The surface this nanobody covers is a patch of helices and loops, mixing exposed aromatic rings with acidic side chains, on a uroporphyrinogen III synthase domain-containing protein from Nitrososphaerota. All structures and binding effects here are computed, not measured.

Target: MGFKYESPNELMVVKLIEEINKGTIDVITFTSPPSAQGLFRIATNHSLEQSLERSLNAKVIVTVIGPSTRMILEENNVFVDVMPDIYKMGPMIKALSEFVKYGSYKDRL

Starting nanobody: EVQLVESGGGLVQTGDSLRLSCAASGSSFSDQQYAWFRQAPGKQRELVARVNSLDKTNYADFAKVRFTISRDTAKQTVYLQMSSLRPEDTAVYYCAVPGSAGYYWGQGTQVTVSS

Folding the sequences together gives this model.
Amino acid sequence: MGFKYESPNELMVVKLIEEINKGTIDVITFTSPPSAQGLFRIATNHSLEQSLERSLNAKVIVTVIGPSTRMILEENNVFVDVMPDIYKMGPMIKALSEFVKYGSYKDRL
Amino acid sequence: EVQLVESGGGLVQTGDSLRLSCAASGSSFSDQQYAWFRQAPGKQRELVARVNSLDKTNYADFAKVRFTISRDTAKQTVYLQMSSLRPEDTAVYYCAVPGSAGYYWGQGTQVTVSS
């Protein structure tokens, strides 16, 4: 029997991935490349990268703040549903709201 | 602004193959994510397949084996190759590009599969 110590921050991200895979998360927003990279690194470290990819591409509305963050998602085979014209939090929330109201093929909020 | 024009739909028999085309204009083709959706009578529009700017693809479960999305940057065209068609594949098929206020849609092309 081995003992494994995991960072509390990493364990919280694993729990988030498990909630995404369970279908309890309707929308995820990515506001920086480092946070997106961290999610996929932790998923890979825990052998969850394929299930995360499938879940994010299924019913979750994937939102990014701008092109640099979008590229991280695309490099990890995750399709982006929402990206604002102006790469700021306000415009991102507005674009997400409009997607949910008029454009979503996924379950609405 | 992007414009999308679908073609290649028609009436076919169960088991046939059909290739749909989506001519895209108005924006940089190679930098866009493209999708095919379909809508059967009385049902919600549903995703069929997607291709991104890195040529990575994603398919709905019903499409994984029988359908192939691709793109030709030189022709600015996105394709959906459909094989082993079934009556339940009967729908209007739409080409789509995500935008800041939802998807930009083409006018659609009808596919009807008879038994």

Numbering is sequential along each chain, not by an antibody scheme. Every substitution is in the binder, and each round starts from the best design so far.

What happens to predicted binding if we go with R50K? This CDR2 arginine forms a salt bridge with the target's D81, hydrogen-bonds to its N57 backbone and Y105, and rests on F79 near K106.

Prediction: Binding gets weaker. Lysine keeps F79 and Y105 but loses D81 and N57. Charge alone seems insufficient, probably because arginine's branched tip can bridge more partners.

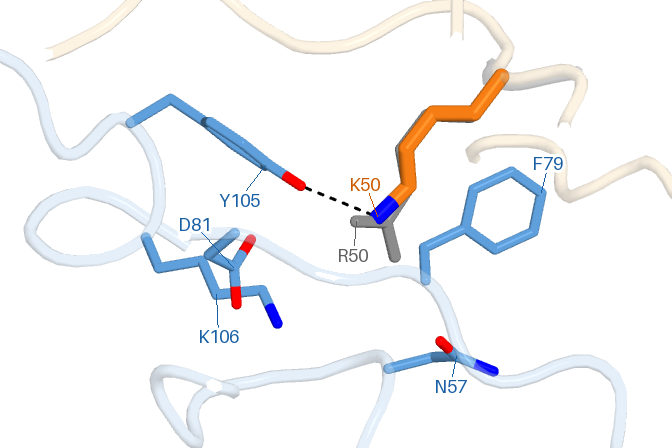
R50K, with the old side chain gray, the new one orange, and target residues N57, F79, D81, Y105 and K106 blue. Here and below, any dashes link polar atoms that lie close in one sampled model; some don't hold up in repeat predictions, and the text doesn't count them.

True or false: K56N with P98K weakens predicted binding? K56 in CDR2 grazes the target's E74, N77 and F79, while P98 in CDR3 grazes V80 and D81.

Prediction: False, it strengthens, and both substitutions are kept. N56 hydrogen-bonds to the target's N77 and E74 backbone, and K98 lies against D81, bonding to its backbone. Binder S100 trades a bond to target D85 for backbone pairing with M83. Either substitution could be responsible.

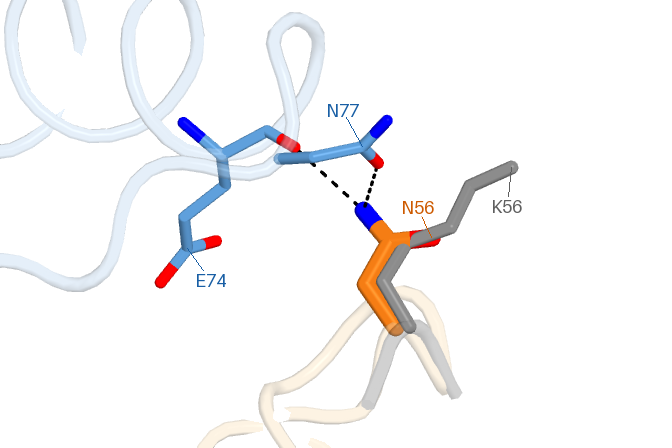
K56N beside target E74 and N77.

Would one anticipate A101P to bind less well than the best design so far? This CDR3 alanine rests against the target's E98 and F99.

Prediction: Yes, much weaker binding is anticipated. Proline keeps both contacts, but neighbouring S100 loses its pairing with target M83, suggesting that the rigid ring distorts the loop.

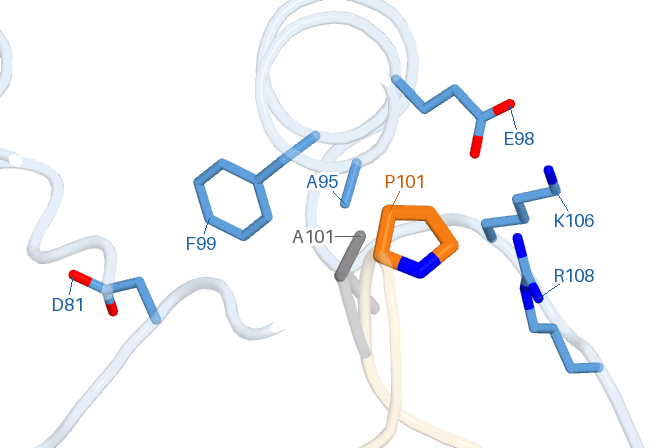
A101P near target A95, E98 and F99.

What happens to modelled binding with G102F and Y103F in CDR3? The glycine has no steady contact, and the tyrosine leans on the target's Y105.

Prediction: It improves, and both are carried forward. Binder F102 packs against the target's E98, Y102 and G103, while F103 has no steady partner in this model. The added ring plausibly covers unused surface, though the pair's effects cannot be separated.

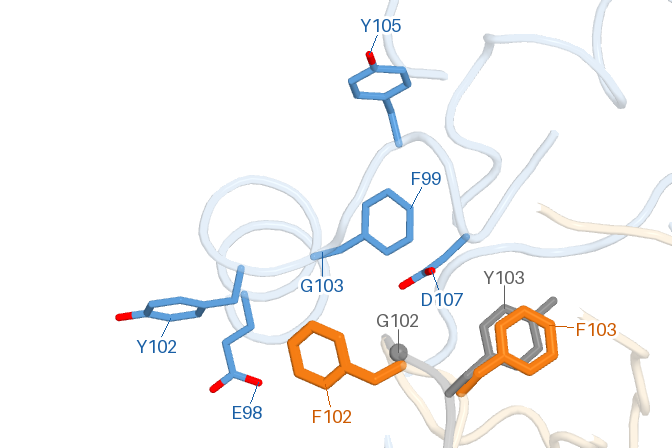
G102F and Y103F near target E98, Y102, G103 and Y105.

True or false: L54F with F102D lowers predicted affinity? L54 in CDR2 sits on the target's helical M71, E74 and E75, and F102 covers its E98, Y102 and G103.

Prediction: False; it barely shifts, and the pair is not adopted. F54 touches the same helix residues, while D102 has no steady contact. Either the ring at 102 is dispensable or F54 offsets its loss.

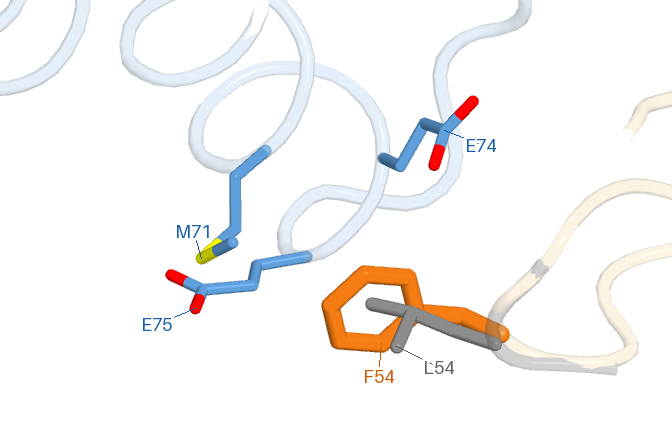
L54F against target M71, E74 and E75.

Would one expect V51K with A101L to bind less well? V51 in CDR2 only brushes the target's F79, and A101 rests on its F99.

Prediction: Yes, weaker binding is expected. K51 still only brushes F79, while L101 moves to the target's V82 and A95, and binder F102 loses target E98. Leucine may crowd the loop, but the lysine could also be costly.

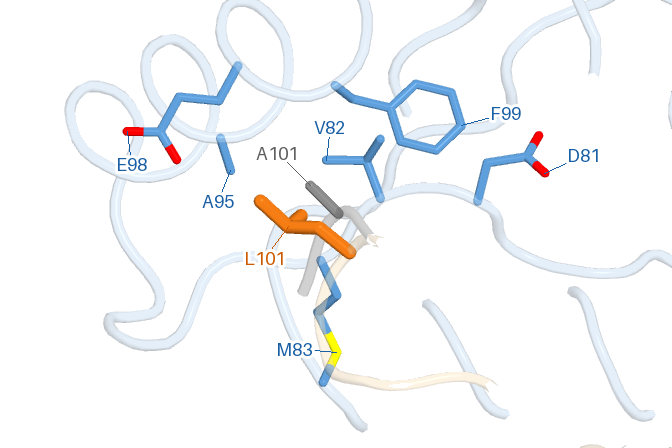
A101L near target V82, A95 and F99.

How does predicted binding respond to S28T and S100G? S28 in CDR1 has no steady contact, and S100 pairs backbone to backbone with the target's M83.

Prediction: It is roughly unchanged, so both serines stay. T28 also lacks a partner, and G100 preserves the pairing, which needs no side chain.

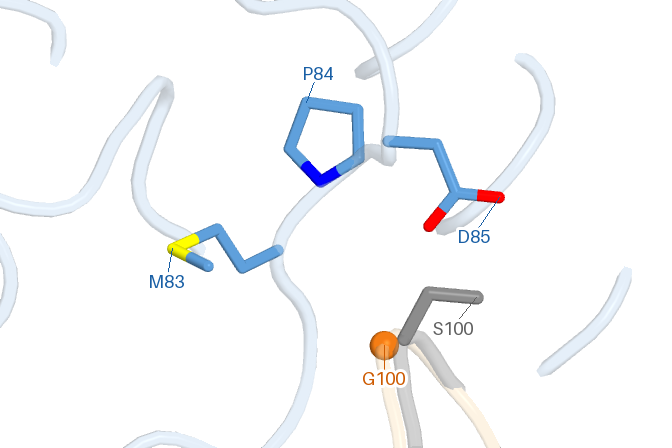
S100G beside target M83, P84 and D85.

True or false: Q33L with N56P makes a weaker predicted binder? Q33 in CDR1 bonds to the target's V80 backbone, N56 bonds to its N77 and E74 backbone, and both lean on F79.

Prediction: True, far weaker. The model finds no reliable binding arrangement. Neither new side chain can hydrogen-bond, and proline may also bend CDR2, so either could be the cause.

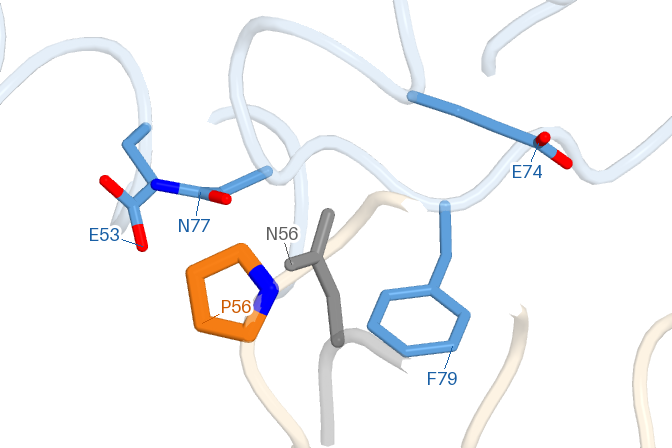
N56P laid onto the earlier design's pose, near target E74, N77 and F79.

Would one anticipate poorer binding from N52W with F103Y? N52 in CDR2 nestles against the target's E74 and F79, while F103 has no steady partner.

Prediction: Yes, far poorer. W52 additionally reaches the target's N77 and V78, and Y103 touches its D107, but binder L54 loses E74 and N58 loses F79. The bulky tryptophan may displace its neighbours, although it is not tested alone.

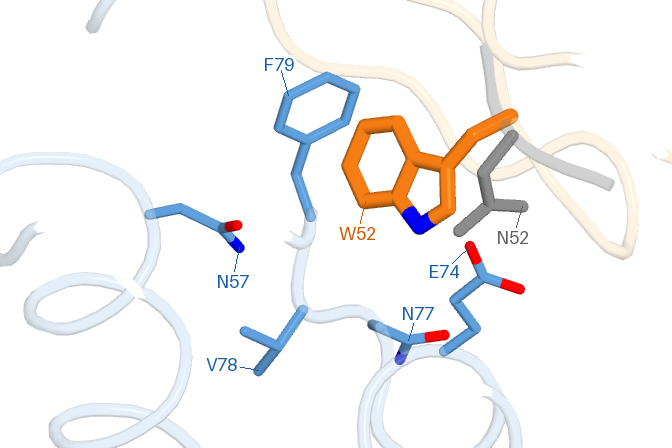
N52W among target E74, N77, V78 and F79.

What does D31V do to computed binding? This CDR1 aspartate only skims the target's R70.

Prediction: Binding gets weaker. Valine finds no steady contact, and binder A101 loses target F99, although Q32 gains a bond to R70. Aspartate may offer a loose charge attraction to R70 or help shape CDR1.

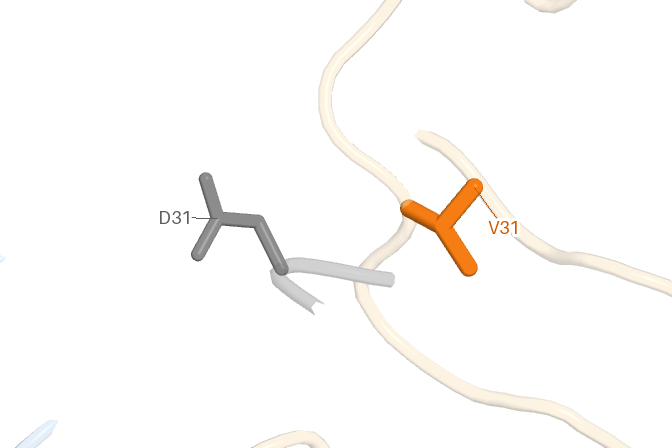
D31V, with the old binder laid onto the new pose and no target residue close enough to draw.

True or false: L54V weakens modelled binding? The leucine lies across the target's M71, E74 and E75.

Prediction: False; binding barely shifts, and leucine stays. Valine reaches the same residues, so this helix face appears to accept hydrophobic side chains of different sizes.

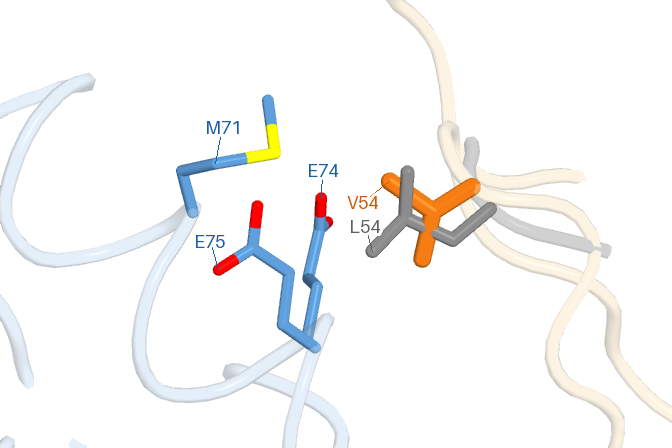
L54V against target M71, E74 and E75.

Would one expect restoring the starting residues through K98P and F102G to reduce binding? K98 holds the target's D81, and F102 covers its E98, Y102 and G103.

Prediction: Yes, weaker binding is expected. Both restored residues merely graze the target, and the S100 pairing with target M83 and A101 packing on target F99 disappear. Together, K98 and F102 seem to help seat CDR3.

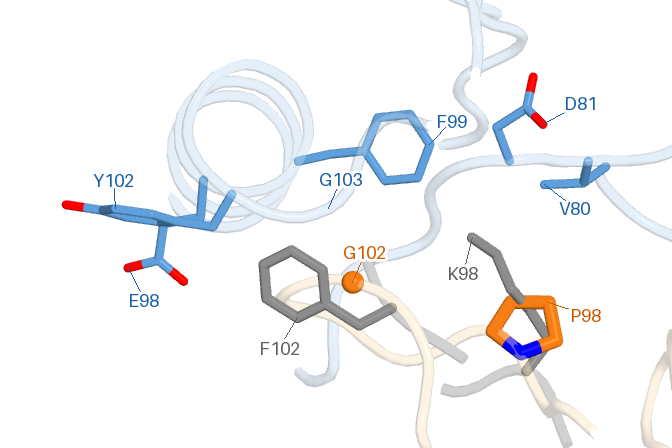
F102G and K98P near target D81, E98, Y102 and G103.

What happens to predicted binding with N58L and F103L? N58 in CDR2 touches the target's F79, and F103 has no steady contact.

Prediction: It gets much weaker. L58 touches the target's N57 as well as F79, L103 finds no partner, and binder Q33 comes off F79. These shifts hardly explain so large a drop, and neither leucine can be singled out.

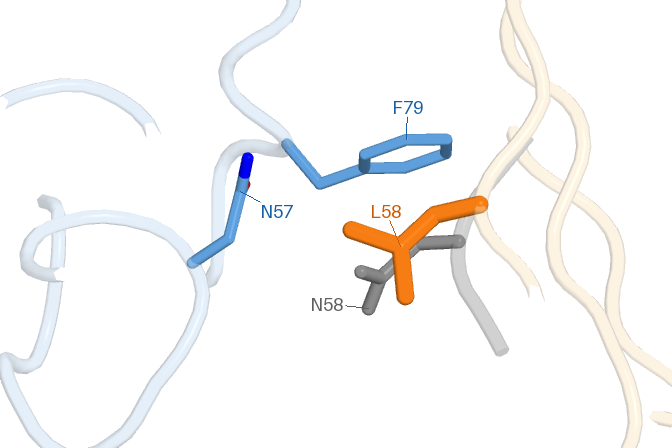
N58L beside target N57 and F79.

True or false: S100Y lowers predicted affinity? The serine pairs with the target's M83 through its backbone.

Prediction: True. Tyrosine keeps the pairing and reaches the target's A95, while binder Q33 loses its bond to V80. Since glycine is tolerated here, the likely problem is bulk.

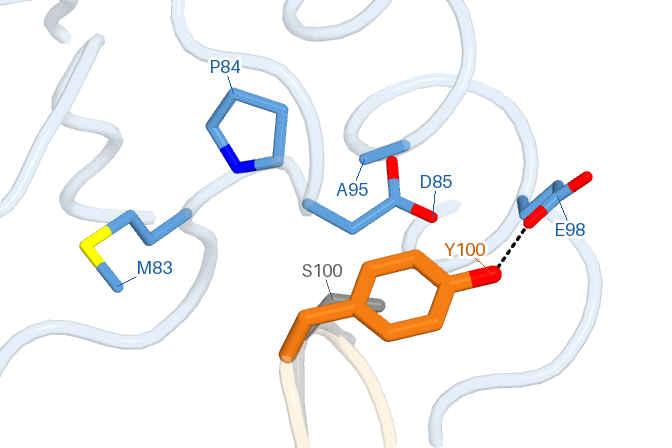
S100Y near target M83, D85 and A95.

Would one anticipate weaker binding from S28T with K98L? S28 has no steady partner, while K98 lies against the target's D81 and bonds to its backbone.

Prediction: No, comparable binding is anticipated, and neither is kept. T28 stays unengaged, but the pose shifts: L98 meets the target's Y105, and binder A101 takes over the pairing with M83. This rearrangement may compensate for losing D81.

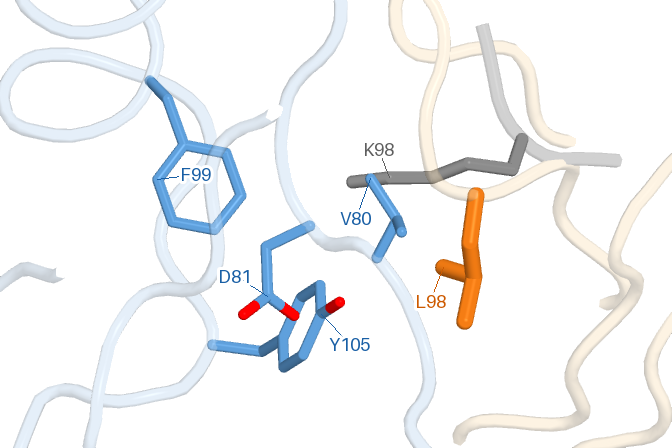
K98L near target D81, F99 and Y105.

How does modelled binding change with D31P and T57V? D31 skims the target's R70, and T57 in CDR2 skims its F79.

Prediction: It falls sharply. P31 has no steady contact, V57 still only skims F79, and binder Q33 and A101 lose their packing on target F79 and F99. Removing the aspartate again may contribute, as may altered loop shapes.

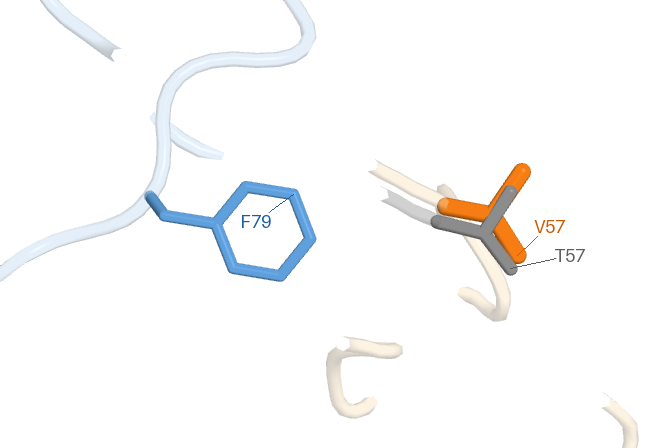
T57V beside target F79.

True or false: N58D makes a weaker predicted binder? The asparagine rests against the target's F79.

Prediction: False, it becomes stronger, and D58 is kept. Aspartate touches the same F79, so contacts do not explain the gain. With shape nearly unchanged, the negative charge is a plausible cause.

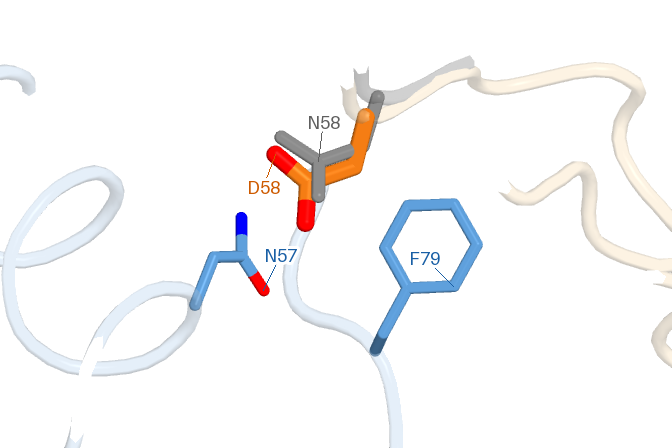
N58D beside target N57 and F79.

Would one expect V51Y with F103W to bind less well? V51 brushes the target's F79, and F103 now packs against its Y105.

Prediction: Yes, far less well, with no dependable pose to inspect. Both residues grow, and either might disturb the nanobody's own packing or the interface.

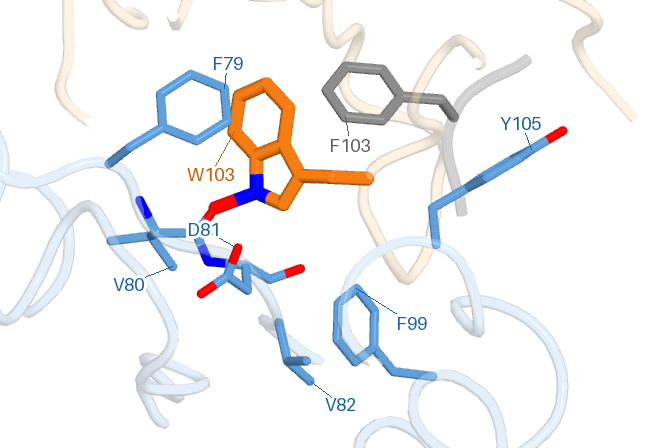
F103W near target D81, F99 and Y105.

What happens to predicted binding with N52K and F103Y? N52 fits against the target's E74 and F79, and F103 against its Y105.

Prediction: It gets much weaker, and the model cannot place the binder reliably. Lysine may be too long here despite the nearby acidic E74. Earlier designs dock with Y103, which points toward K52, but both substitutions at 52 come with F103Y, leaving the cause open.

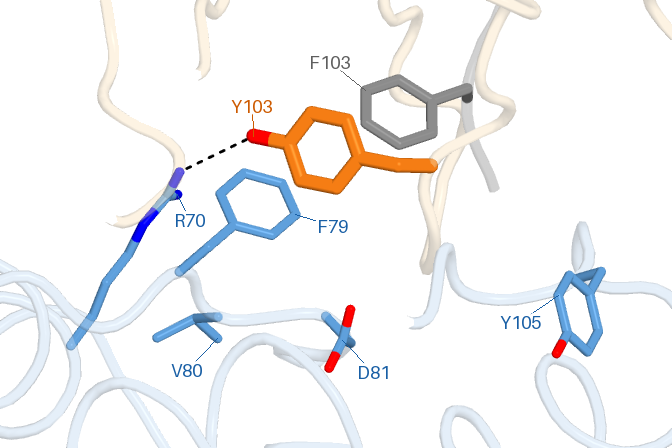
F103Y near target F79, D81 and Y105.

The best design overall carries K56N, N58D, P98K, G102F and Y103F. It is predicted to bind far better than the start, with a confidently modelled interface.

Final nanobody: EVQLVESGGGLVQTGDSLRLSCAASGSSFSDQQYAWFRQAPGKQRELVARVNSLDNTDYADFAKVRFTISRDTAKQTVYLQMSSLRPEDTAVYYCAVKGSAFFYWGQGTQVTVSS

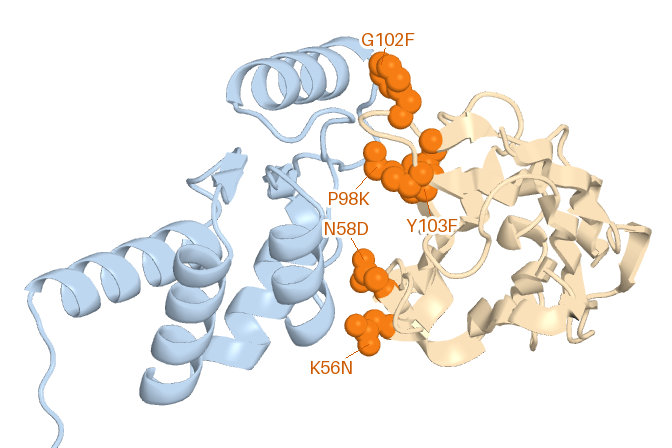
The final complex, with the target pale blue, the binder pale orange, and side chains that differ from the start as orange spheres.

So what does this target want from a binder? The predictions favor surrounding its F79 with polar side chains that also pack: binder Q33, R50, N52, N56 and D58. Position 50 needs arginine over lysine, apparently to reach the target's D81 and N57, and 58 prefers aspartate to asparagine. Beside them, binder S53 bonds to target E74, and a hydrophobic residue at 54 covers the helix. D31 is worth keeping despite its slight contact.

In CDR3, the predictions favor small residues at 100 and 101, for backbone pairing with the target's M83 and packing on its F99. K98 against target D81 and F102 against target Y102 work well together, though variants replacing either can score comparably. Binder F37 and F103 cover the target's Y105.

The clearest things to avoid are proline at 101, tyrosine at 100 and valine at 31. Larger residues at 51 or 52, leucine at 33 or 58, and prolines at 31 or 56 are also suspect, but appear only in paired substitutions.